Mutations in a nanobody against NADPH-dependent FMN reductase

The target is NADPH-dependent FMN reductase from Lactobacillaceae, possibly a single domain of it.

Target sequence: MGQYTHSYTKSWSSLINSYDGIILLFPQDNSDYPASLKNALDYLGKEWDNKPISMVTYGGHGGPQAQIAMKLVLTGFHAKQLAVNPQLSLNPTDNKDLYLSKL

Starting nanobody, numbered sequentially along the chain: EVQLVESGGGLVQAGDSLRLSCTASGRTSSTDIVAWFRQAPGKEREFVSVIFTSGDTQDYADSVRGRFSISADSAKNTVYLQMNSLKPEDTAVYYCAVMRPIEDSGNPFIIVLLHWGQGTQVTVSS

Predicted starting complex, target first:
Amino acid sequence: MGQYTHSYTKSWSSLINSYDGIILLFPQDNSDYPASLKNALDYLGKEWDNKPISMVTYGGHGGPQAQIAMKLVLTGFHAKQLAVNPQLSLNPTDNKDLYLSKL
Amino acid sequence: EVQLVESGGGLVQAGDSLRLSCTASGRTSSTDIVAWFRQAPGKEREFVSVIFTSGDTQDYADSVRGRFSISADSAKNTVYLQMNSLKPEDTAVYYCAVMRPIEDSGNPFIIVLLHWGQGTQVTVSS
């Protein structure tokens, strides 16, 4: 049983290391990121070090608090956090062209 | 492991057209998303266009909408970016990228893995 857990972690590690960058797409839940996303990130450690990572969040206001919270997590992993992190709003008063250009 | 080769770049004059090609070798998935990015000197890499290889959906950055068009030829494992009415501000290294979403039906999030090629230079002179 322990072999399966270690094998899963090794497969996840190999997959992450084989790609150049990562985009995290998630909703804002209770001014924060989903707990299950944090759990997925916590399976690994050094694989996130200097990994280029961008975020795309969504929600009624585009998920700004979720991004703030996740930036602290990514800082702890020493990820290479990218400057452009789109926030997708469901509010129709926002300019659609503006948030689509943030992809 | 997927390898991406961009081609079709070159030196052209403002108003000209170019067609970029992105050919994938190795294993590809019908759920892959193929995108074009570009990076001008001293600037961050920016999104240009995307096509979902499993559907007929495509999208563009506002700066290129109406001038650029993306298409795919699945028989050749190739994605094209047709660039019309080129402007000097379109000068950049253009990269194609494969984006592979990792989805689990129980998760409210998606992790997207991204791999890109070495790029092709496009230079537009006035």
């Amino acid at each position: 049983m322990g072999q399966y857990t270690h094998s899963y972690t090794k497969s996840w590690s190999s997959l992450i290391n084989s790609y150049d960058g990562i985009i995290l797409l998630f909703p804002q839940d209770n001014s924060d990121y989903p707990a299950s996303l944090k759990n997925a990130l916590d399976y690994l450690g050094k694989e996130w070090d200097n990994k280029p990572i961008s975020m795309v969040t969504y929600g009624g206001h585009g998920g700004p608090q979720a991004q703030i919270a996740m930036k602290l997590v990514l800082t702890g992993f020493h990820a290479k956090q990218l400057a452009v992190n789109p926030q997708l709003s469901l509010n129709p008063t926002d300019n659609k062209d503006l948030y689509l250009s943030k992809l | 492991e997927v390898q991406l080769v961009e081609s079709g770049g070159g030196l052209v004059q403002a108003g000209d057209s170019l067609r970029l090609s992105c050919t994938a070798s190795g294993r590809t998935s019908s759920t892959d998303i193929v995108a074009w990015f570009r990076q001008a000197p001293g600037k961050e890499r920016e999104f240009v266009s995307v096509i979902f290889t499993s559907g007929d959906t495509q999208d563009y950055a506002d700066s290129v909408r109406g001038r650029f068009s993306i298409s795919a030829d699945s028989a050749k494992n190739t994605v094209y970016l047709q660039m019309n009415s080129l402007k000097p501000e379109d000068t950049a290294v253009y990269y194609c990228a494969v984006m592979r979403p990792i989805e689990d039906s129980g998760n409210p999030f998606i992790i997207v893995l991204l791999h890109w090629g070495q790029g092709t230079q496009v230079t537009v002179s006035s």

All structures and outcomes here are computational predictions about the binding interface, not measurements.

Step 1. What is modeled is I110V+V112I+L113I, and it appears to impair binding severely. In the starting design, CDR3 residues I110 and V112 form backbone hydrogen bonds with target strand residues L25 and I23, while L113 rests against target L15 and Y19. The variant cannot be placed reliably, so contacts do not explain why such conservative swaps cost so much. The starting design remains the current lead.

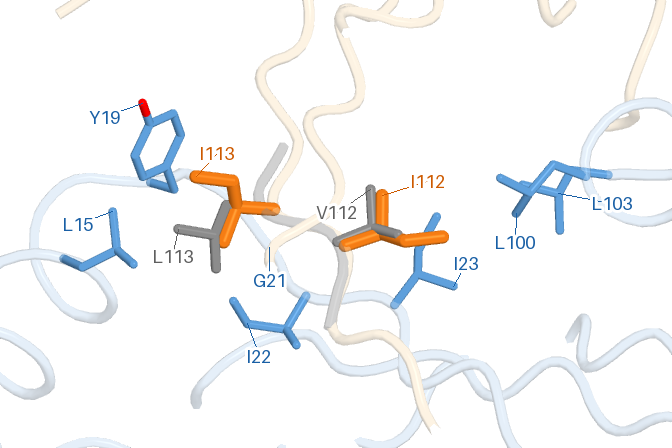
V112I and L113I near target L15, Y19 and I23, with old side chains in gray, new ones in orange and target residues in blue. Only one of the repeated predictions is pictured each time, with dashes for its possible hydrogen bonds; the discussion ignores those that don't recur across predictions.

Step 2. D104E+I110T+L113D is predicted to make the nanobody bind far more loosely, and is dropped. Binder D104 has no stable contact to lose, but the other mutations put a hydroxyl beside target L25 and a charge beside target L15. Burying polar groups may be the cost, though the variant's placement is too uncertain to tell.

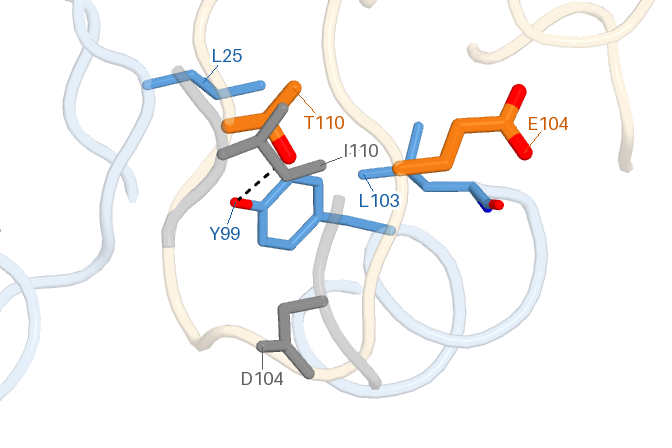
I110T and D104E, shown with target L25, Y99 and L103.

Step 3. With P108T+I110D+L113V, predicted binding weakens sharply. In the current lead, P108 lies against target P27 and P34, and its backbone hydrogen-bonds to target Y58. The variant has no dependable bound structure and is discarded. Losing proline's rigidity, adding a charge at 110 and shortening the side chain at 113 could each contribute.

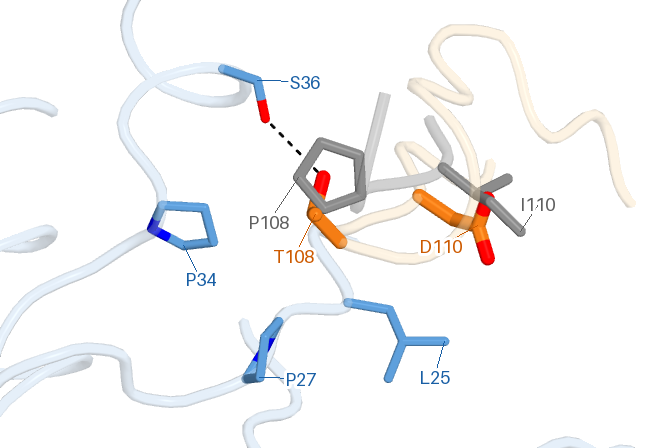
I110D and P108T near target L25, P27 and P34.

Step 4. Once M99F+R100H+V112I is introduced, the modeled interaction strengthens. Binder F99 settles against target I23, and H100 against target Y19, where the old side chains made only glancing contact. I112 keeps the backbone pairing and side-chain contact with target I23, while framework W116 loses its close fit against target D20. The rings plausibly cover these surfaces better than flexible chains, though no mutation is isolated. This becomes the current lead.

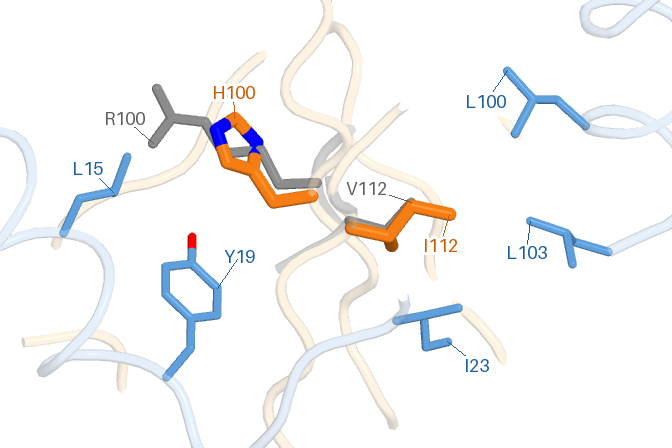
V112I and R100H near target L15, Y19 and I23.

Step 5. The model here carries F52Y+N107Q+L114F, which appears to enhance binding. Binder F114 keeps the backbone hydrogen bonds to target D20 and G21, and spreads its side-chain contact from G21 to D20, I22 and I23. The longer Q107 reaches a hydrogen bond with target S36. In CDR2, Y52 gives up contact with target L100 and only grazes D97. Broader coverage of the strand and the new hydrogen bond may share the credit. All three mutations join the current lead.

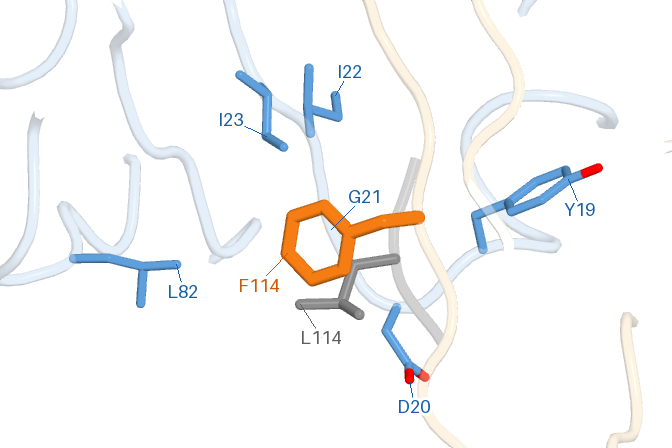
L114F beside target D20, G21, I22 and I23.

Step 6. With R27T+T28Y+L113F, the nanobody is expected to bind about as well as the current lead, which stays. The CDR1 positions lose their faint contacts with target S14 and Y19. Binder F113 adds target W12 and I16 to the L15, Y19 and I22 that leucine already touches, while I112 loses target Y99. The pocket seems to accept an aromatic ring, without net gain in this combination.

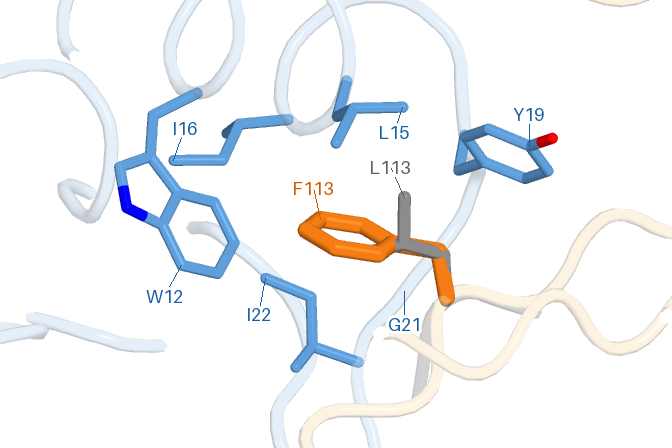
L113F among target W12, L15, I16, Y19 and I22.

Step 7. With D104S+F109P+L113M, predicted binding weakens. Binder F109 sits among target F26, S36, L37 and A40, whereas proline reaches only P34 and L37. Nearby, P108 loses target P27 and P34, and Q107 loses its hydrogen bond. M113 keeps leucine's contacts and adds target I16, and position 104 still has no steady partner. Removing the ring at 109 is the likeliest cause, and the set is dropped.

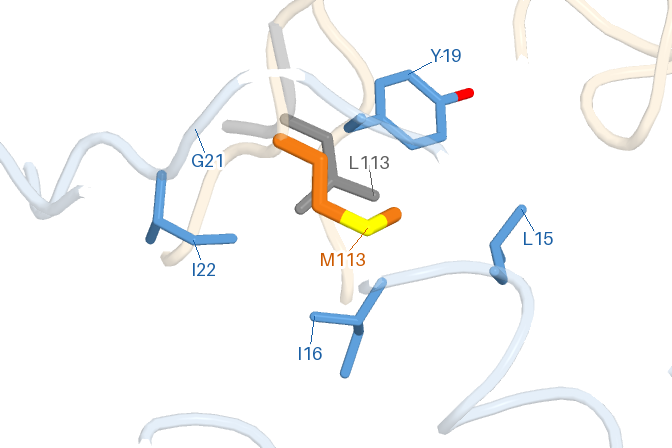
L113M near target L15, I16, Y19 and I22.

Step 8. Once H100V+I102W+F114T is introduced, the computed interaction weakens. Binder V100 still meets target Y19, and W102 firms up a light contact with target W12 and L15. T114 keeps the backbone pairing and adds a hydrogen bond to the target G21 backbone, but its side chain rests only on I23. The lost nonpolar coverage probably outweighs these gains. The current lead is unchanged.

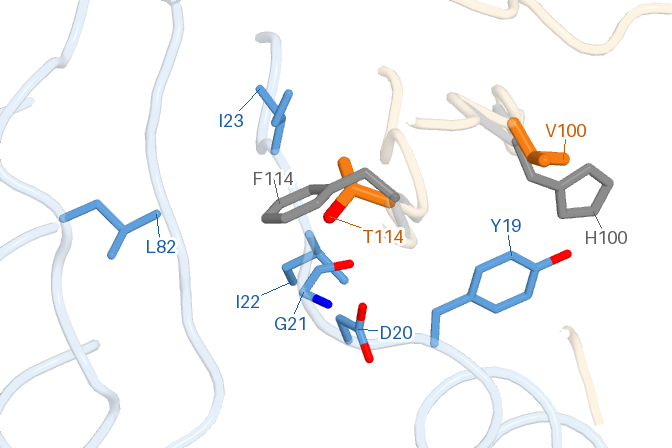
F114T and H100V near target Y19, G21 and I23.

Step 9. Modeling Y52F+D104E+S105D appears to leave binding essentially unaffected. Binder positions 104 and 105 have no steady target contact before or after, which may explain why acidic residues are tolerated there. F52 loses tyrosine's slight contact with target D97. Elsewhere, binder H115 regains target Y19, while I112 loses target L25 and Y99. The mutations are not kept.

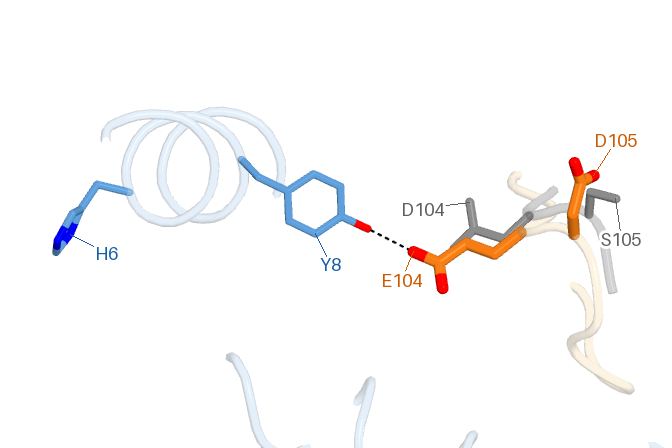
D104E and S105D, shown with target H6 and Y8.

Step 10. I33V+F99W+F114D is predicted to loosen binding greatly, and is discarded. In the current lead, I33 only brushes target Y99 and L100, F99 lies against target I23 and L100, and F114 covers the strand. Aspartate at 114 could be repelled by target D20, and tryptophan could crowd position 99. Neither idea can be checked, because the model finds no trustworthy placement.

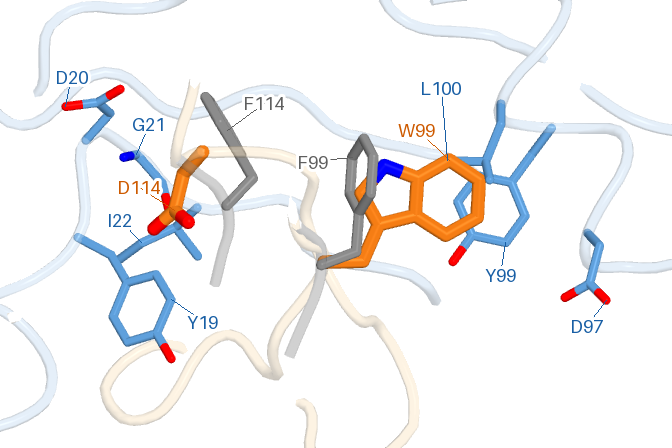
F114D and F99W laid onto the earlier design's pose, near target D20, I22 and L100.

Step 11. With D104S+I112P+F114Y, predicted binding falls steeply. The nanobody shifts on the target: P112 now touches target Y19 instead of pairing with I23, and Y114 has no stable contact. S104 remains without a partner. Proline lacks the backbone NH used in strand pairing, so it plausibly breaks the register, and tyrosine cannot be judged separately. The current lead stays.

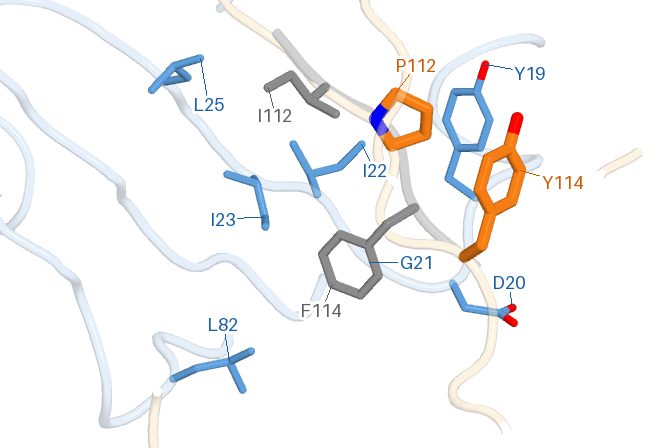
F114Y and I112P, shown with target Y19, D20, G21 and I23.

Step 12. Once D104Y+P108F+L113D is introduced, the modeled interaction becomes much weaker. Binder position 104 has no contact at stake, but P108 fits against target P27 and P34, and L113 fills the pocket of target L15, Y19 and I22. No reliable complex emerges, as in step 2, which also carries L113D. A charge in that hydrophobic pocket is a reasonable suspect. The set is dropped.

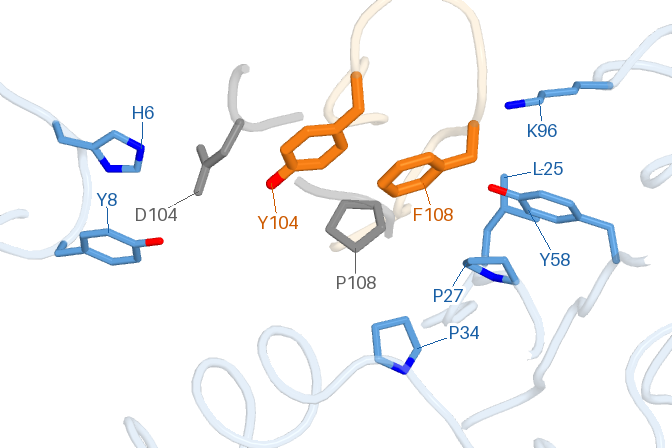
P108F and D104Y laid onto the earlier design's pose, with target Y8, P27, P34 and Y58.

Step 13. The next model, I112V+L113D+F114I, appears to impair binding heavily and is not kept. It shrinks the side chains that cover the target strand from D20 to L25, and again puts aspartate in the pocket. Its binding position is unresolved. Since valine at 112 pairs with the strand in the starting design, suspicion falls more on L113D, though that mutation is never tested alone.

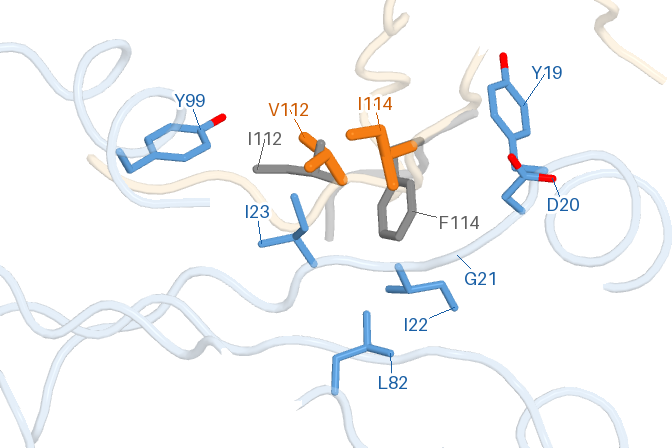
F114I and I112V laid onto the earlier design's pose, along target D20, G21, I22 and I23.

Step 14. With F99L+F109D+F114H, the nanobody is expected to bind much more loosely. Binder L99 only skims target I23 and L100. D109 touches target F26 and P34 and hydrogen-bonds to S36, but abandons L37 and A40, while Q107 loses its own bond to S36. H114 keeps the strand pairing and adds a hydrogen bond to the target I22 backbone. The new polar contacts apparently cannot replace the lost hydrophobic ones. The current lead stays.

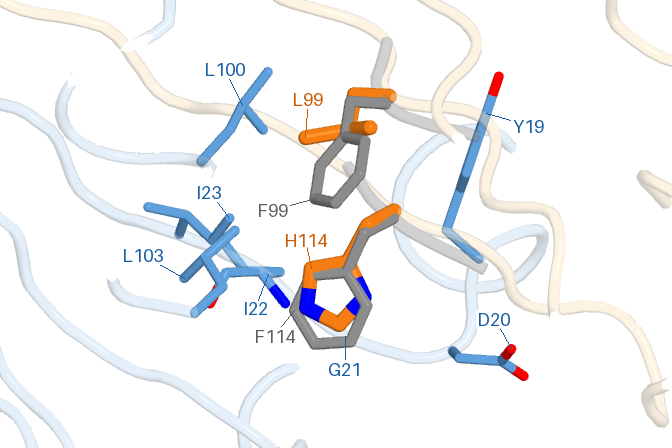
F114H and F99L near target G21, I22, I23 and L100.

Step 15. With Y52F+I110T+F114I, predicted binding weakens. Binder F52 now rests on target D97, and T110 keeps both its backbone pairing and its contact with target L25. I114 also stays paired, but its side chain no longer covers target D20 and I22. As in step 8, a smaller residue at 114 may be the cost, although the added polarity at 110 could matter too. The set is discarded.

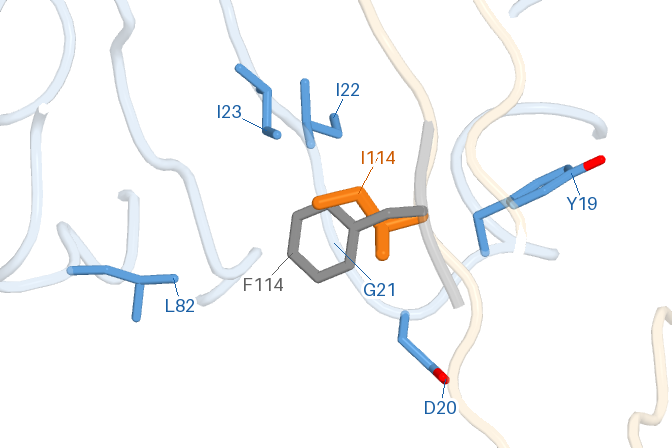
F114I beside target D20, G21, I22 and I23.

Step 16. Once V50T+D104S+I111L is introduced, the predicted interaction strengthens. Binder T50 keeps target L100 and adds K96, which binder I33 and Y52 now also touch, and framework F37 gains target L103. L111 keeps target W12 but loses L24, I110 loses side-chain contact with target L25, and S104 has no steady partner. A closer fit against the target helix carrying K96 may explain the gain, but no mutation is isolated. This becomes the current lead.

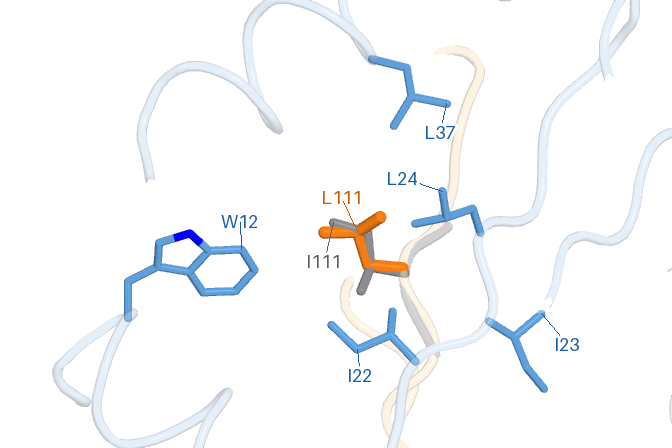
I111L near target W12, L24 and L37.

The best design overall comes from step 16 and carries V50T+F52Y+M99F+R100H+D104S+N107Q+I111L+V112I+L114F. It is predicted to bind far better than the starting nanobody, with a confidently modeled interface.

Final sequence: EVQLVESGGGLVQAGDSLRLSCTASGRTSSTDIVAWFRQAPGKEREFVSTIYTSGDTQDYADSVRGRFSISADSAKNTVYLQMNSLKPEDTAVYYCAVFHPIESSGQPFILILFHWGQGTQVTVSS

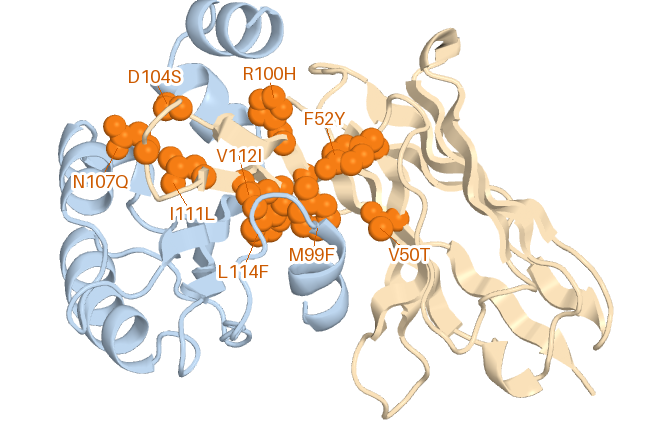
The whole final complex, with the target in pale blue, the binder in pale orange and side chains that differ from the start as orange spheres.

The predictions favor a CDR3 that lies along the target's strand, with binder 110, 112 and 114 pairing through their backbones to target L25, I23 and D20/G21. The preferred side chains are isoleucine at 110 and 112 and phenylalanine at 114. On the strand's other face, leucine at 111 meets target W12, and 113 needs a hydrophobic residue for target L15, I16, Y19 and I22. Leucine serves there and phenylalanine seems tolerated.

Around this core, the models favor binder P108 against target P27 and P34, F109 among target F26, L37 and A40, and Q107 hydrogen-bonded to target S36. Rings at binder 99 and 100 cover target I23 and Y19, while T50 and Y52 meet target K96. Binder 104 and 105 appear freer to vary.

The predictions argue against aspartate at binder 109, 110, 113 or 114, proline at 109 or 112, short branched residues at 113, and trading the ring at 114 for a smaller side chain. Because every step combines mutations, these preferences for single positions remain inferences.